Interviewer: The target is L-malyl-CoA/beta-methylmalyl-CoA lyase (citE1) from Haloarcula marismortui: MTRLCRTFQTAPAAIPNDNSAKFLVSGLTSKGFQAPDWLVPDIEDGTAPSMKDEAVDNIIEHIPDHADDFAGDILPRVEWAYDDANARERGIEQVTRLAEAVGEELDGFVFPKVGRLDDVRDAAGVIADAERDAGLPEGTLEMAIILETAPGRSDLREICQYATDSRLSGLVFGPVDYTAELGGRTLDGERPRWDGLLEALSNETSAADIVAIGGPFDQLFHERAGVTYYNAEGYADQVAYEATIGIDGSWSLHPKQTEQANRIHMPTVEEMERDLHKIESFNEAKREGTGAVVVDGQMVDEATYKNFANTVKTVRAIDETHPAQTEAYYDDDLLARARDVELIFG

The starting nanobody, numbered sequentially along its chain, is: QVQLQESGGGLVQPGGSLRLSCAASGFTFSQSEMSWVRQAPGEGREWVSYISSSGGSTYYADSVKGRFTIARDNVKNTLYLLMDSLKSDDTAVYYCARGFTVWYVGTWGTGMDVWGQGTQVTVSS

Co-folded model of the target and the binder:
Amino acid sequence: MTRLCRTFQTAPAAIPNDNSAKFLVSGLTSKGFQAPDWLVPDIEDGTAPSMKDEAVDNIIEHIPDHADDFAGDILPRVEWAYDDANARERGIEQVTRLAEAVGEELDGFVFPKVGRLDDVRDAAGVIADAERDAGLPEGTLEMAIILETAPGRSDLREICQYATDSRLSGLVFGPVDYTAELGGRTLDGERPRWDGLLEALSNETSAADIVAIGGPFDQLFHERAGVTYYNAEGYADQVAYEATIGIDGSWSLHPKQTEQANRIHMPTVEEMERDLHKIESFNEAKREGTGAVVVDGQMVDEATYKNFANTVKTVRAIDETHPAQTEAYYDDDLLARARDVELIFG
Amino acid sequence: QVQLQESGGGLVQPGGSLRLSCAASGFTFSQSEMSWVRQAPGEGREWVSYISSSGGSTYYADSVKGRFTIARDNVKNTLYLLMDSLKSDDTAVYYCARGFTVWYVGTWGTGMDVWGQGTQVTVSS
């Protein structure tokens, strides 16, 4: 079963505003295509140092009010850093408090700034200890990490192999901290692209059957004649590139970005029509005793069939979590075919 | 569906007053910052005023400060612009716009992502 994460939406768990939980509640109550697959209440870089305790309090206060109506997964980002004992100590306290207070409503945690595999094991151990202390069944809480350090990048393969039989379910790219750690620079407004890292991330997470998630897009706005506009095109371009190289999901800083990324990561109507037609034709030929067929000039065998089946599996995963999205995106007939077709292989 | 619908524009003499309204639907109005933006004939859009989600903070362009008042009613999901001491330079189409605010890397980013169709204000002697 494909792990669904088209969107990884961070929402600051506290901000300097008379409504400090504004973005947290907005994320928990988003509807339609603005509802993320993963909501990440952010205690770490999204919340000012003086507000970390308020961020934890806000999560404890608001998650129970909204979790039953939130279709996606909720994974707070806690403090952590492979090379900062104080950040690790604060992260341990945050996981412990959150698991005890709202662990039944959470799906896991996100750990930033992880180091080598041993540091990832340490983070997983923090979750395991918190589960035990909160009386939660072992394995209740998943883990995702942000790949944004040189040691983490060095152990990418080993970390992904560790995920095969562990609570680690996803890796997220953090380009800002990664660039800074390597001593990278922005010249003439040109940001590092890190395409090679993203390709390696896609490869190694696919080998481990876990989720790869791209980094944030922080060129949020255009300014024209004193008016600031949302940069929809820039974000769409980044998300489309991530999808084409096999990254499973995109980082979102706001429900507006979430809507764009959710739509771009949907199989298109054309892809669905094409792939369903090939599956249905193969299934018919198989019932008639034919082992392989030519459909629209293409030989369909077990290997190519699995590619078409992935499209249907993806739509089914979205449909299970967000039926309102699939019902709005596909016409009734097409969606019914996707729901009903037998997947002989894959 | 997110919708913003302005009303209350019209023809008025210099020195006169108008109240613009903007009815909002399809989103949680009380959680959104709102702005008024205007566009004079043949010109680009000009930001006029901003109000926070609670209504506790308001800001005005220098060209309208002291003459215009932005307000909101979070029960009725309505944004207002009270315009006093109108001048011929205030002639424009006035748009209601929803703020799009992000807190990222220790700072606020903000801009506008949803716009109404506008209401015409004409100040003519």
């Amino acid at each position: 079963m494909t792990r669904l994460c088209r969107t990884f939406q961070t929402a600051p768990a506290a901000i300097p505003n008379d409504n400090s939980a504004k973005f947290l509640v907005s994320g928990l109550t988003s509807k339609g295509f603005q509802a993320p697959d993963w909501l990440v209440p952010d205690i770490e870089d999204g919340t000012a140092p003086s507000m970390k305790d308020e961020a934890v309090d806000n999560i404890i206060e608001h998650i129970p009010d909204h979790a039953d109506d939130f279709a996606g997964d909720i994974l707070p980002r806690v403090e952590w850093a492979y090379d900062d004992a104080n950040a690790r100590e604060r992260g341990i306290e945050q996981v412990t408090r959150l698991a005890e207070a709202v662990g039944e409503e959470l799906d896991g945690f996100v750990f930033p700034k992880v180091g080598r595999l041993d540091d990832v094991r340490d983070a997983a151990g923090v979750i395991a200890d918190a589960e035990r202390d909160a009386g939660l069944p072992e394995g209740t809480l998943e883990m995702a990490i942000i790949l944004e350090t040189a040691p983490g990048r060095s152990d990418l393969r080993e970390i992904c192999q560790y995920a095969t039989d562990s609570r680690l379910s996803g890796l997220v790219f953090g380009p800002v901290d990664y660039t800074a750690e390597l001593g990278g620079r922005t010249l003439d407004g040109e940001r590092p692209r890190w395409d090679g890292l993203l390709e390696a991330l896609s490869n190694e997470t696919s080998a481990a059957d876990i989720v790869a998630i791209g980094g944030p897009f922080d060129q949020l706005f255009h300014e024209r004649a004193g008016v600031t506009y949302y940069n929809a095109e820039g974000y769409a371009d980044q998300v489309a590139y991530e999808a084409t190289i096999g990254i499973d999901g995109s980082w979102s800083l706001h429900p507006k970005q979430t809507e764009q990324a959710n739509r771009i990561h949907m199989p298109t109507v054309e892809e669905m029509e094409r792939d369903l037609h090939k599956i249905e034709s193969f299934n018919e030929a198989k019932r008639e005793g034919t082992g392989a067929v030519v459909v629209d000039g293409q030989m369909v065998d077990e290997a190519t069939y699995k590619n078409f089946a992935n499209t249907v599996k993806t739509v089914r995963a979205i449909d299970e979590t967000h039926p309102a999205q699939t019902e709005a995106y596909y016409d009734d007939d097409l969606l019914a075919r996707a729901r009903d077709v037998e997947l002989i292989f894959g | 569906q997110v919708q913003l619908q302005e009303s209350g524009g019209g023809l008025v003499q210099p020195g006169g007053s108008l109240r613009l309204s903007c009815a909002a639907s399809g989103f949680t109005f009380s959680q959104s910052e709102m702005s008024w933006v205007r566009q004079a004939p043949g010109e680009g859009r000009e930001w006029v005023s901003y109000i926070s989600s609670s209504g506790g903070s308001t800001y005005y362009a220098d060209s309208v400060k002291g003459r215009f008042t932005i307000a909101r009613d979070n029960v009725k999901n309505t944004l207002y612009l009270l315009m006093d001491s109108l001048k011929s330079d205030d002639t424009a189409v006035y748009y209601c716009a929803r703020g799009f605010t992000v807190w990222y890397v220790g700072t606020w980013g903000t801009g506008m992502d949803v716009w109404g169709q506008g209401t015409q204000v004409t100040v003519s002697s």

Designer: All structures and binding effects here are computed predictions, not measurements.

Interviewer: In the binder's CDR3, Trp103 rests against target Pro12, Ile15, Pro16 and Phe23 and hydrogen-bonds to the Gly46 backbone, while binder Thr110 grazes target Phe221 and Thr228. Would you expect p.Trp103Tyr + p.Thr110Tyr to destabilise the complex?

Designer: No, it is likely much more stable, and this mutant becomes the template. Tyr103 keeps the packing without the hydrogen bond, and Tyr110 still only grazes its neighbours. The contacts don't explain the gain, and neither substitution can take the credit alone.

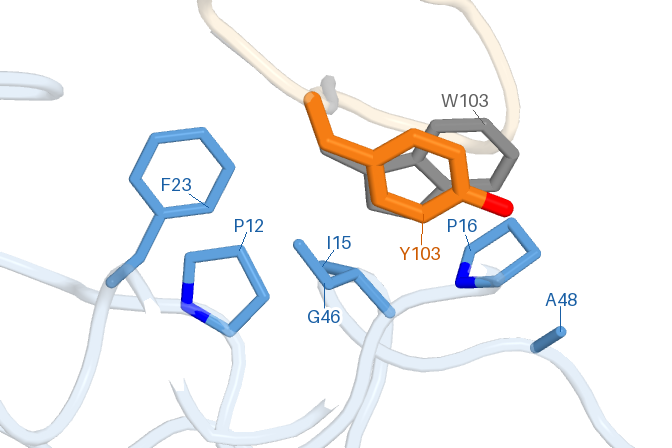
Binder p.Trp103Tyr near target Pro12, Ile15, Pro16, Phe23 and Gly46, with the old side chain gray, the new one orange and target residues blue. Only one of the repeated predictions is pictured each time, with dashes for its possible hydrogen bonds; some don't hold up in repeat predictions, and the text doesn't count them.

Interviewer: Ser53, in CDR2, has no lasting contact with the target. Does p.Ser53Tyr lose or gain affinity?

Designer: It is predicted to lose a little, so the template stays. Tyr53 finds no partner either, and binder Glu33 loses its salt bridge to target Lys22. Leaving that bridge unreplaced may be the cost.

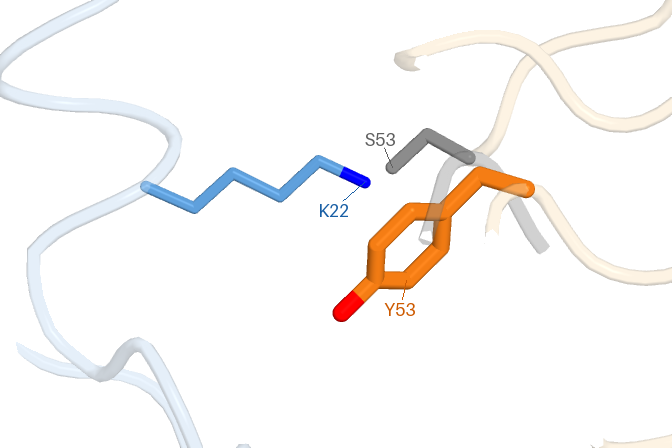
Binder p.Ser53Tyr near target Lys22.

Interviewer: Trp108, in CDR3, lies against target Ile15, Pro16 and Phe23. Is binding impaired by p.Trp108Val?

Designer: Yes, predicted binding is weaker, and the template is kept. Val108 loses touch with the target, although binder Tyr104 picks up target Pro216. Valine is probably too short to reach the hydrophobic patch that the ring covers.

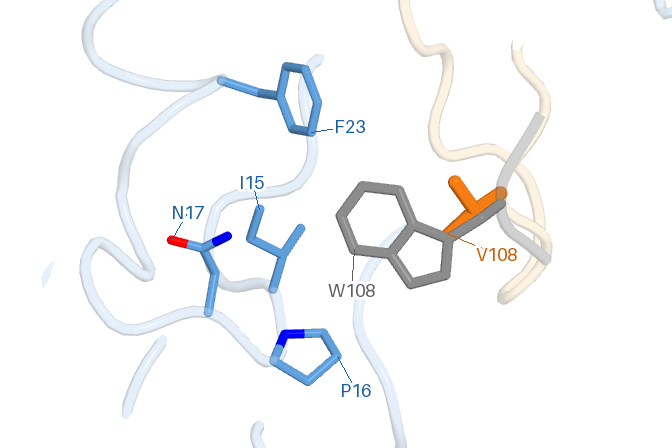
Binder p.Trp108Val near target Ile15, Pro16, Asn17 and Phe23.

Interviewer: Binder Tyr103 covers that patch and target Pro12, while Asp113, also in CDR3, leans on target Tyr230. Would p.Tyr103Trp + p.Asp113Ala destabilise the complex?

Designer: Yes, likely severely, so neither is kept. No reliable binding arrangement emerges, leaving no contacts to interpret and no way to divide the blame.

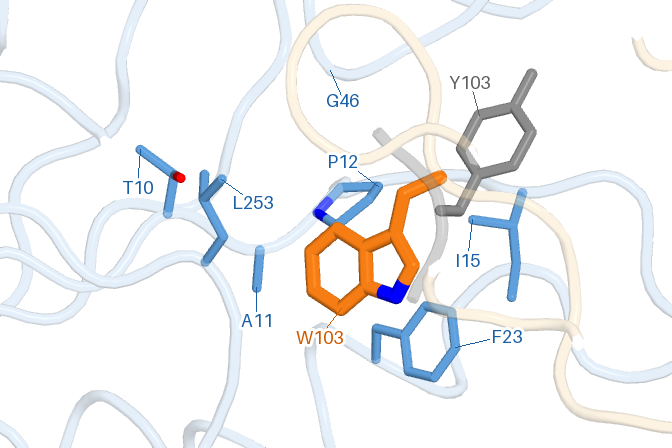
Binder p.Tyr103Trp near target Pro12, Ile15, Phe23, Gly46 and Leu253.

Interviewer: Take the binder's uninvolved Ser53 together with Trp108 on its hydrophobic patch. Does p.Ser53Met + p.Trp108Ile lose or gain affinity?

Designer: It loses predicted affinity and is set aside. Met53 only brushes target Lys22, and Ile108 holds no steady contact. Binder Thr101 and Tyr103 gain contacts with target Phe23 and Gly46 respectively, and binder Tyr110 gains a backbone hydrogen bond to target Thr228. These apparently don't make up for the missing ring.

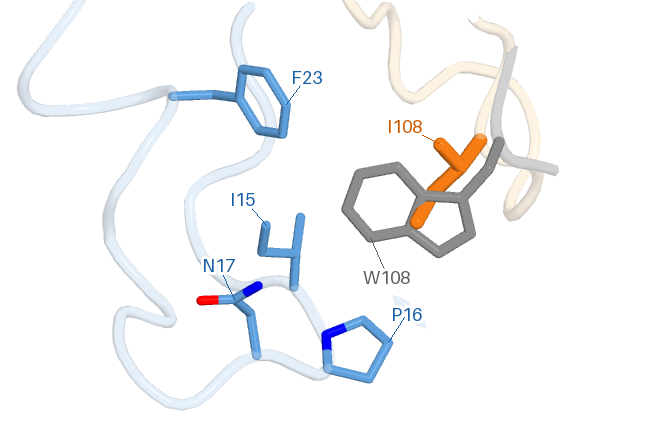
Binder p.Trp108Ile near target Ile15, Pro16, Asn17 and Phe23.

Interviewer: Gly111, in CDR3, skims target Phe221 and Thr228, and binder Tyr103 still sits by target Pro12 and its neighbours. Is binding impaired by p.Tyr103Trp + p.Gly111Ser?

Designer: Yes, it is predicted to be greatly impaired, so the template stands. Again there is no trustworthy pose. Trp103 is common to both such mutants, which casts suspicion on it, but each carries a second substitution.

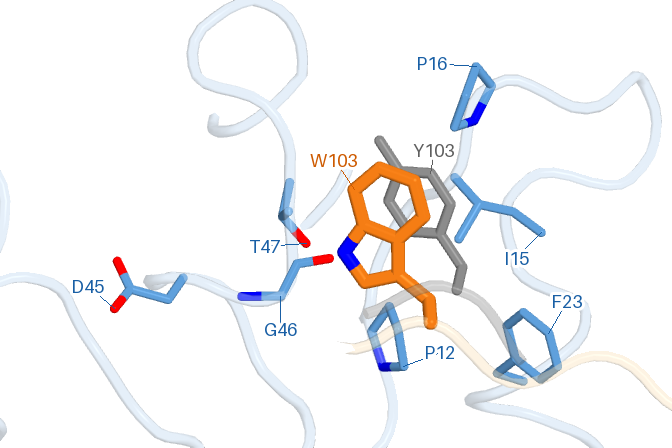
Binder p.Tyr103Trp near target Pro12, Ile15, Pro16, Phe23 and Gly46.

Interviewer: With binder Ser53 still free and Trp108 on target Ile15, Pro16 and Phe23, would p.Ser53Glu + p.Trp108Tyr destabilise the complex?

Designer: No, it is likely stabilised, and both substitutions enter the template. Glu53 takes over the salt bridge to target Lys22 from binder Glu33. Tyr108 keeps a ring against target Ile15 and hydrogen-bonds to the Pro16 backbone. Either the new charge pairing or the hydrogen bond could be responsible, or both.

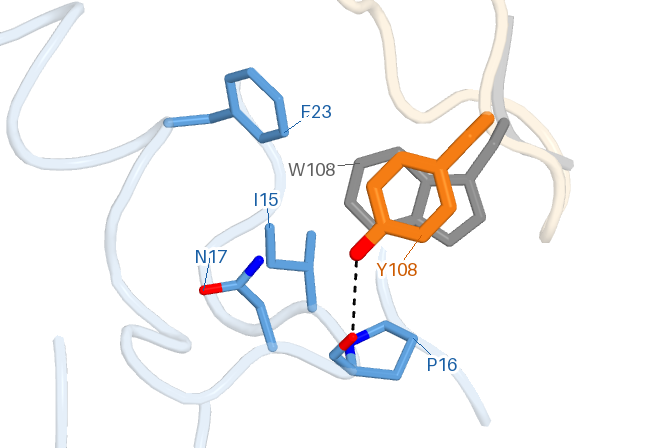
Binder p.Trp108Tyr near target Ile15, Pro16, Asn17 and Phe23.

Interviewer: Gly109, in CDR3, just reaches target Phe221. Does p.Gly109Trp lose or gain affinity?

Designer: Neither, to judge by the prediction, so the template is unchanged. Trp109 settles against target Leu220 and Phe221, and binder Asp113 gains a salt bridge to target Lys256. Extra contacts need not make a better design.

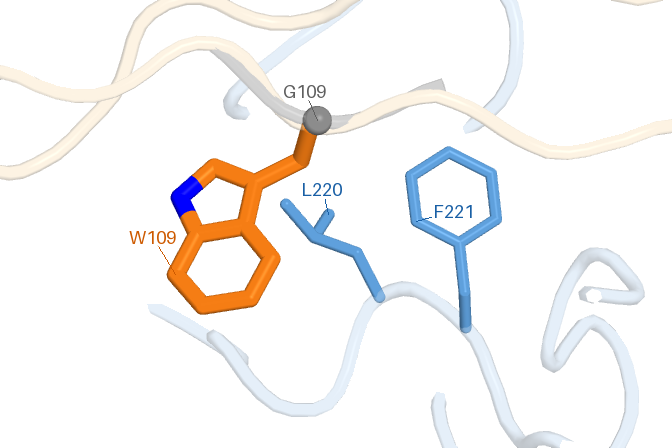
Binder p.Gly109Trp near target Leu220 and Phe221.

Interviewer: In the template, binder Asp113 touches target Tyr230 and Lys256. Is binding impaired by p.Asp113Gln?

Designer: Yes, expected binding falls sharply, and aspartate stays. Without a dependable pose the reason is uncertain, but a short, negative side chain plausibly suits the neighbouring lysine better than a longer, neutral amide.

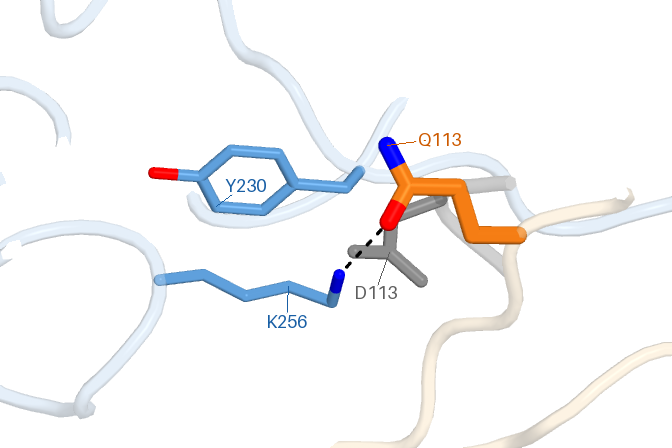
Binder p.Asp113Gln near target Tyr230 and Lys256.

Interviewer: Back at binder Gly109, with its faint touch on target Phe221, would p.Gly109Arg destabilise the complex?

Designer: No, it is likely more stable, and Arg109 joins the template. It lies against target Phe221, and arginine generally pairs well with aromatic rings. Yet tryptophan also reaches that ring without benefit, so packing alone doesn't explain the gain.

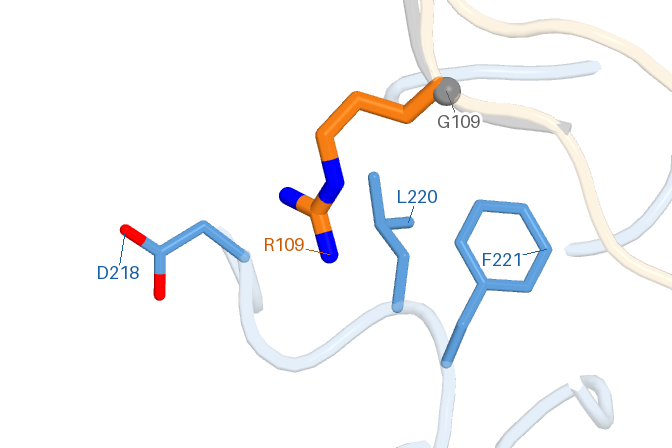
Binder p.Gly109Arg near target Asp218, Leu220 and Phe221.

Interviewer: Ser32, in CDR1, makes no consistent target contact. Does p.Ser32Met lose or gain affinity?

Designer: Predicted affinity is about the same, so it isn't adopted. Binder Asp113 gains contact with target Lys256, but Met32 itself engages nothing, which may be why little changes.

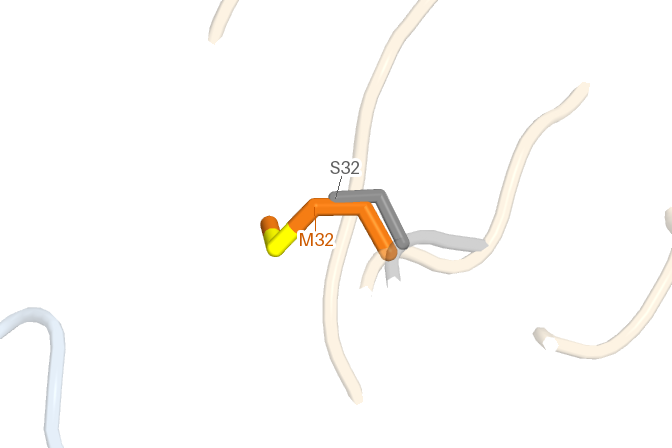
Binder p.Ser32Met, with no target residue close enough to be drawn.

Interviewer: Phe100, in CDR3, nestles among target Phe221, Tyr230, His254 and Lys256. Is binding impaired by p.Phe100Gln?

Designer: Yes, heavily in the prediction, so phenylalanine stays. Gln100 touches only target His254 and Pro255, and binder Tyr110 loses its backbone hydrogen bond to target Thr228. Binder Gln31 gains hydrogen bonds to target Thr29, and binder Arg98 meets target Lys256, but a polar amide probably cannot replace a ring in this largely aromatic pocket.

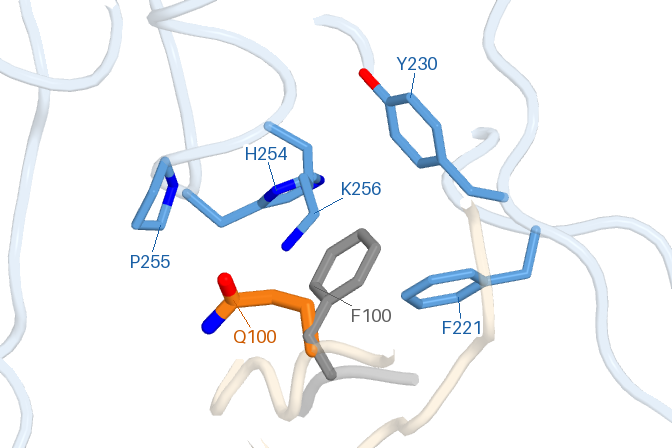
Binder p.Phe100Gln near target Phe221, Tyr230, His254, Pro255 and Lys256.

Interviewer: Binder Ser32 still has no steady partner. Would you expect p.Ser32Trp to destabilise the complex?

Designer: No, it is likely stabilised, and this becomes the template. Trp32 rests on target His254 and Lys256, and binder Asp113 also gains contact with that lysine. The broad indole seems to span a gap that serine and methionine leave open.

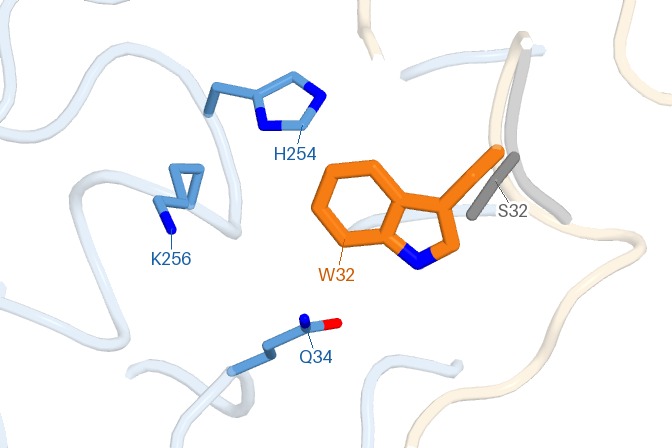
Binder p.Ser32Trp near target Gln34, His254 and Lys256.

Interviewer: Binder Tyr108 contacts target Ile15 and Pro16, hydrogen-bonding to the latter's backbone, and binder Gly111 skims target Phe221 and Thr228. Does p.Tyr108Leu + p.Gly111Ser lose or gain affinity?

Designer: It is predicted to lose a great deal, and neither is kept. Leu108 shifts to target Phe23 without the hydrogen bond, while Ser111 presses on target Phe221, Thr228 and Tyr230. Binder Phe100 loses target Phe221, and binder Tyr103 loses target Phe23, though binder Gln31, Glu33 and Thr101 gain contacts. The new side chains may be displacing established ones, but their effects can't be separated.

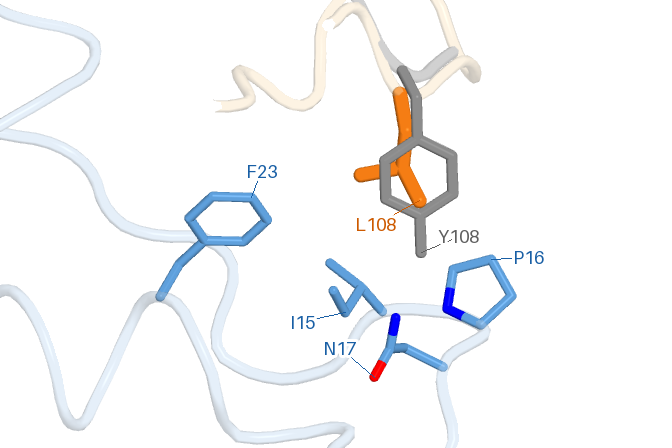
Binder p.Tyr108Leu near target Ile15, Pro16, Asn17 and Phe23.

Interviewer: Binder Trp32 sits on target His254 and Lys256, while binder Asp113 touches target Tyr230 and forms a salt bridge with that lysine. Is binding impaired by p.Trp32His + p.Asp113Leu?

Designer: Yes, modelled binding is far weaker, so the template holds. His32 makes no lasting contact, and Leu113 keeps the packing but cannot form the salt bridge. Those losses probably outweigh any relief from binder Arg98 no longer sitting near the like charge of target Lys256.

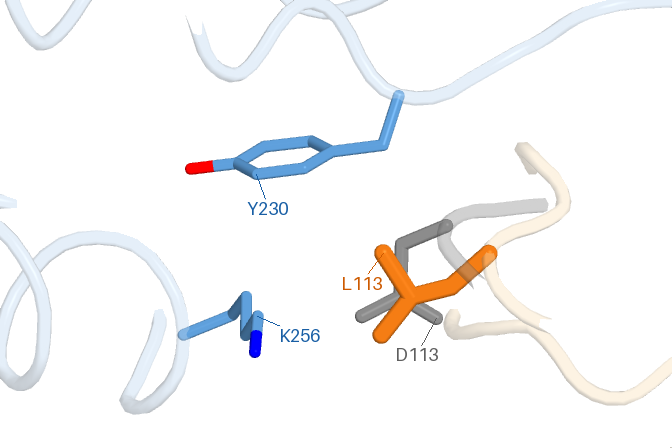
Binder p.Asp113Leu near target Tyr230 and Lys256.

Interviewer: Which design comes out best overall?

Designer: The one carrying p.Ser32Trp + p.Ser53Glu + p.Trp103Tyr + p.Trp108Tyr + p.Gly109Arg + p.Thr110Tyr. It is predicted to bind far better than the start, with a confidently modelled interface: QVQLQESGGGLVQPGGSLRLSCAASGFTFSQWEMSWVRQAPGEGREWVSYISESGGSTYYADSVKGRFTIARDNVKNTLYLLMDSLKSDDTAVYYCARGFTVYYVGTYRYGMDVWGQGTQVTVSS

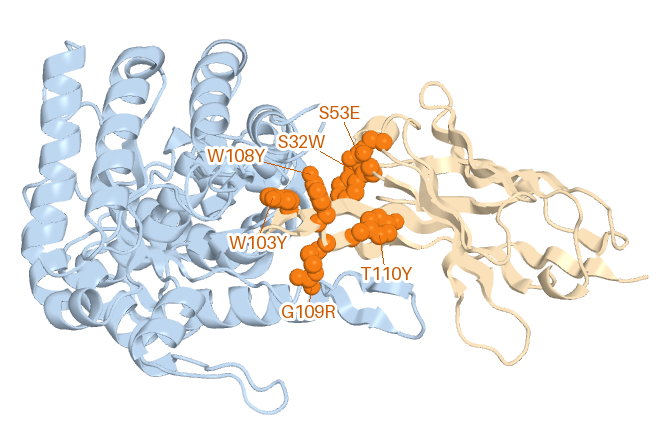
The whole final complex, with the target pale blue, the binder pale orange and side chains that differ from the start as orange spheres.

Interviewer: What does this target want from a binder?

Designer: The predictions favor aromatic rings on two patches. Binder Tyr103 and Tyr108 cover the region around target Ile15 and Pro16, while binder Phe100 and Trp32 meet target His254 and Lys256. They also favor acids beside the target's helical lysines, binder Asp113 at Lys256 and probably binder Glu53 at Lys22, plus binder Arg109 against target Phe221.

Other binder contacts are present but untested: Val102 on target Leu220 and His254, Tyr104 on target Asp218 and Leu253, framework Trp115 on target Val227 and Tyr229, and Met112 pairing backbones with the target strand at Thr228 and Tyr230.

In the binder, the predictions argue against aliphatic residues at 108, losing the ring at 100 and neutralising 113. Serine at 111 and a return to tryptophan at 103 also look risky, although that evidence comes only from paired substitutions.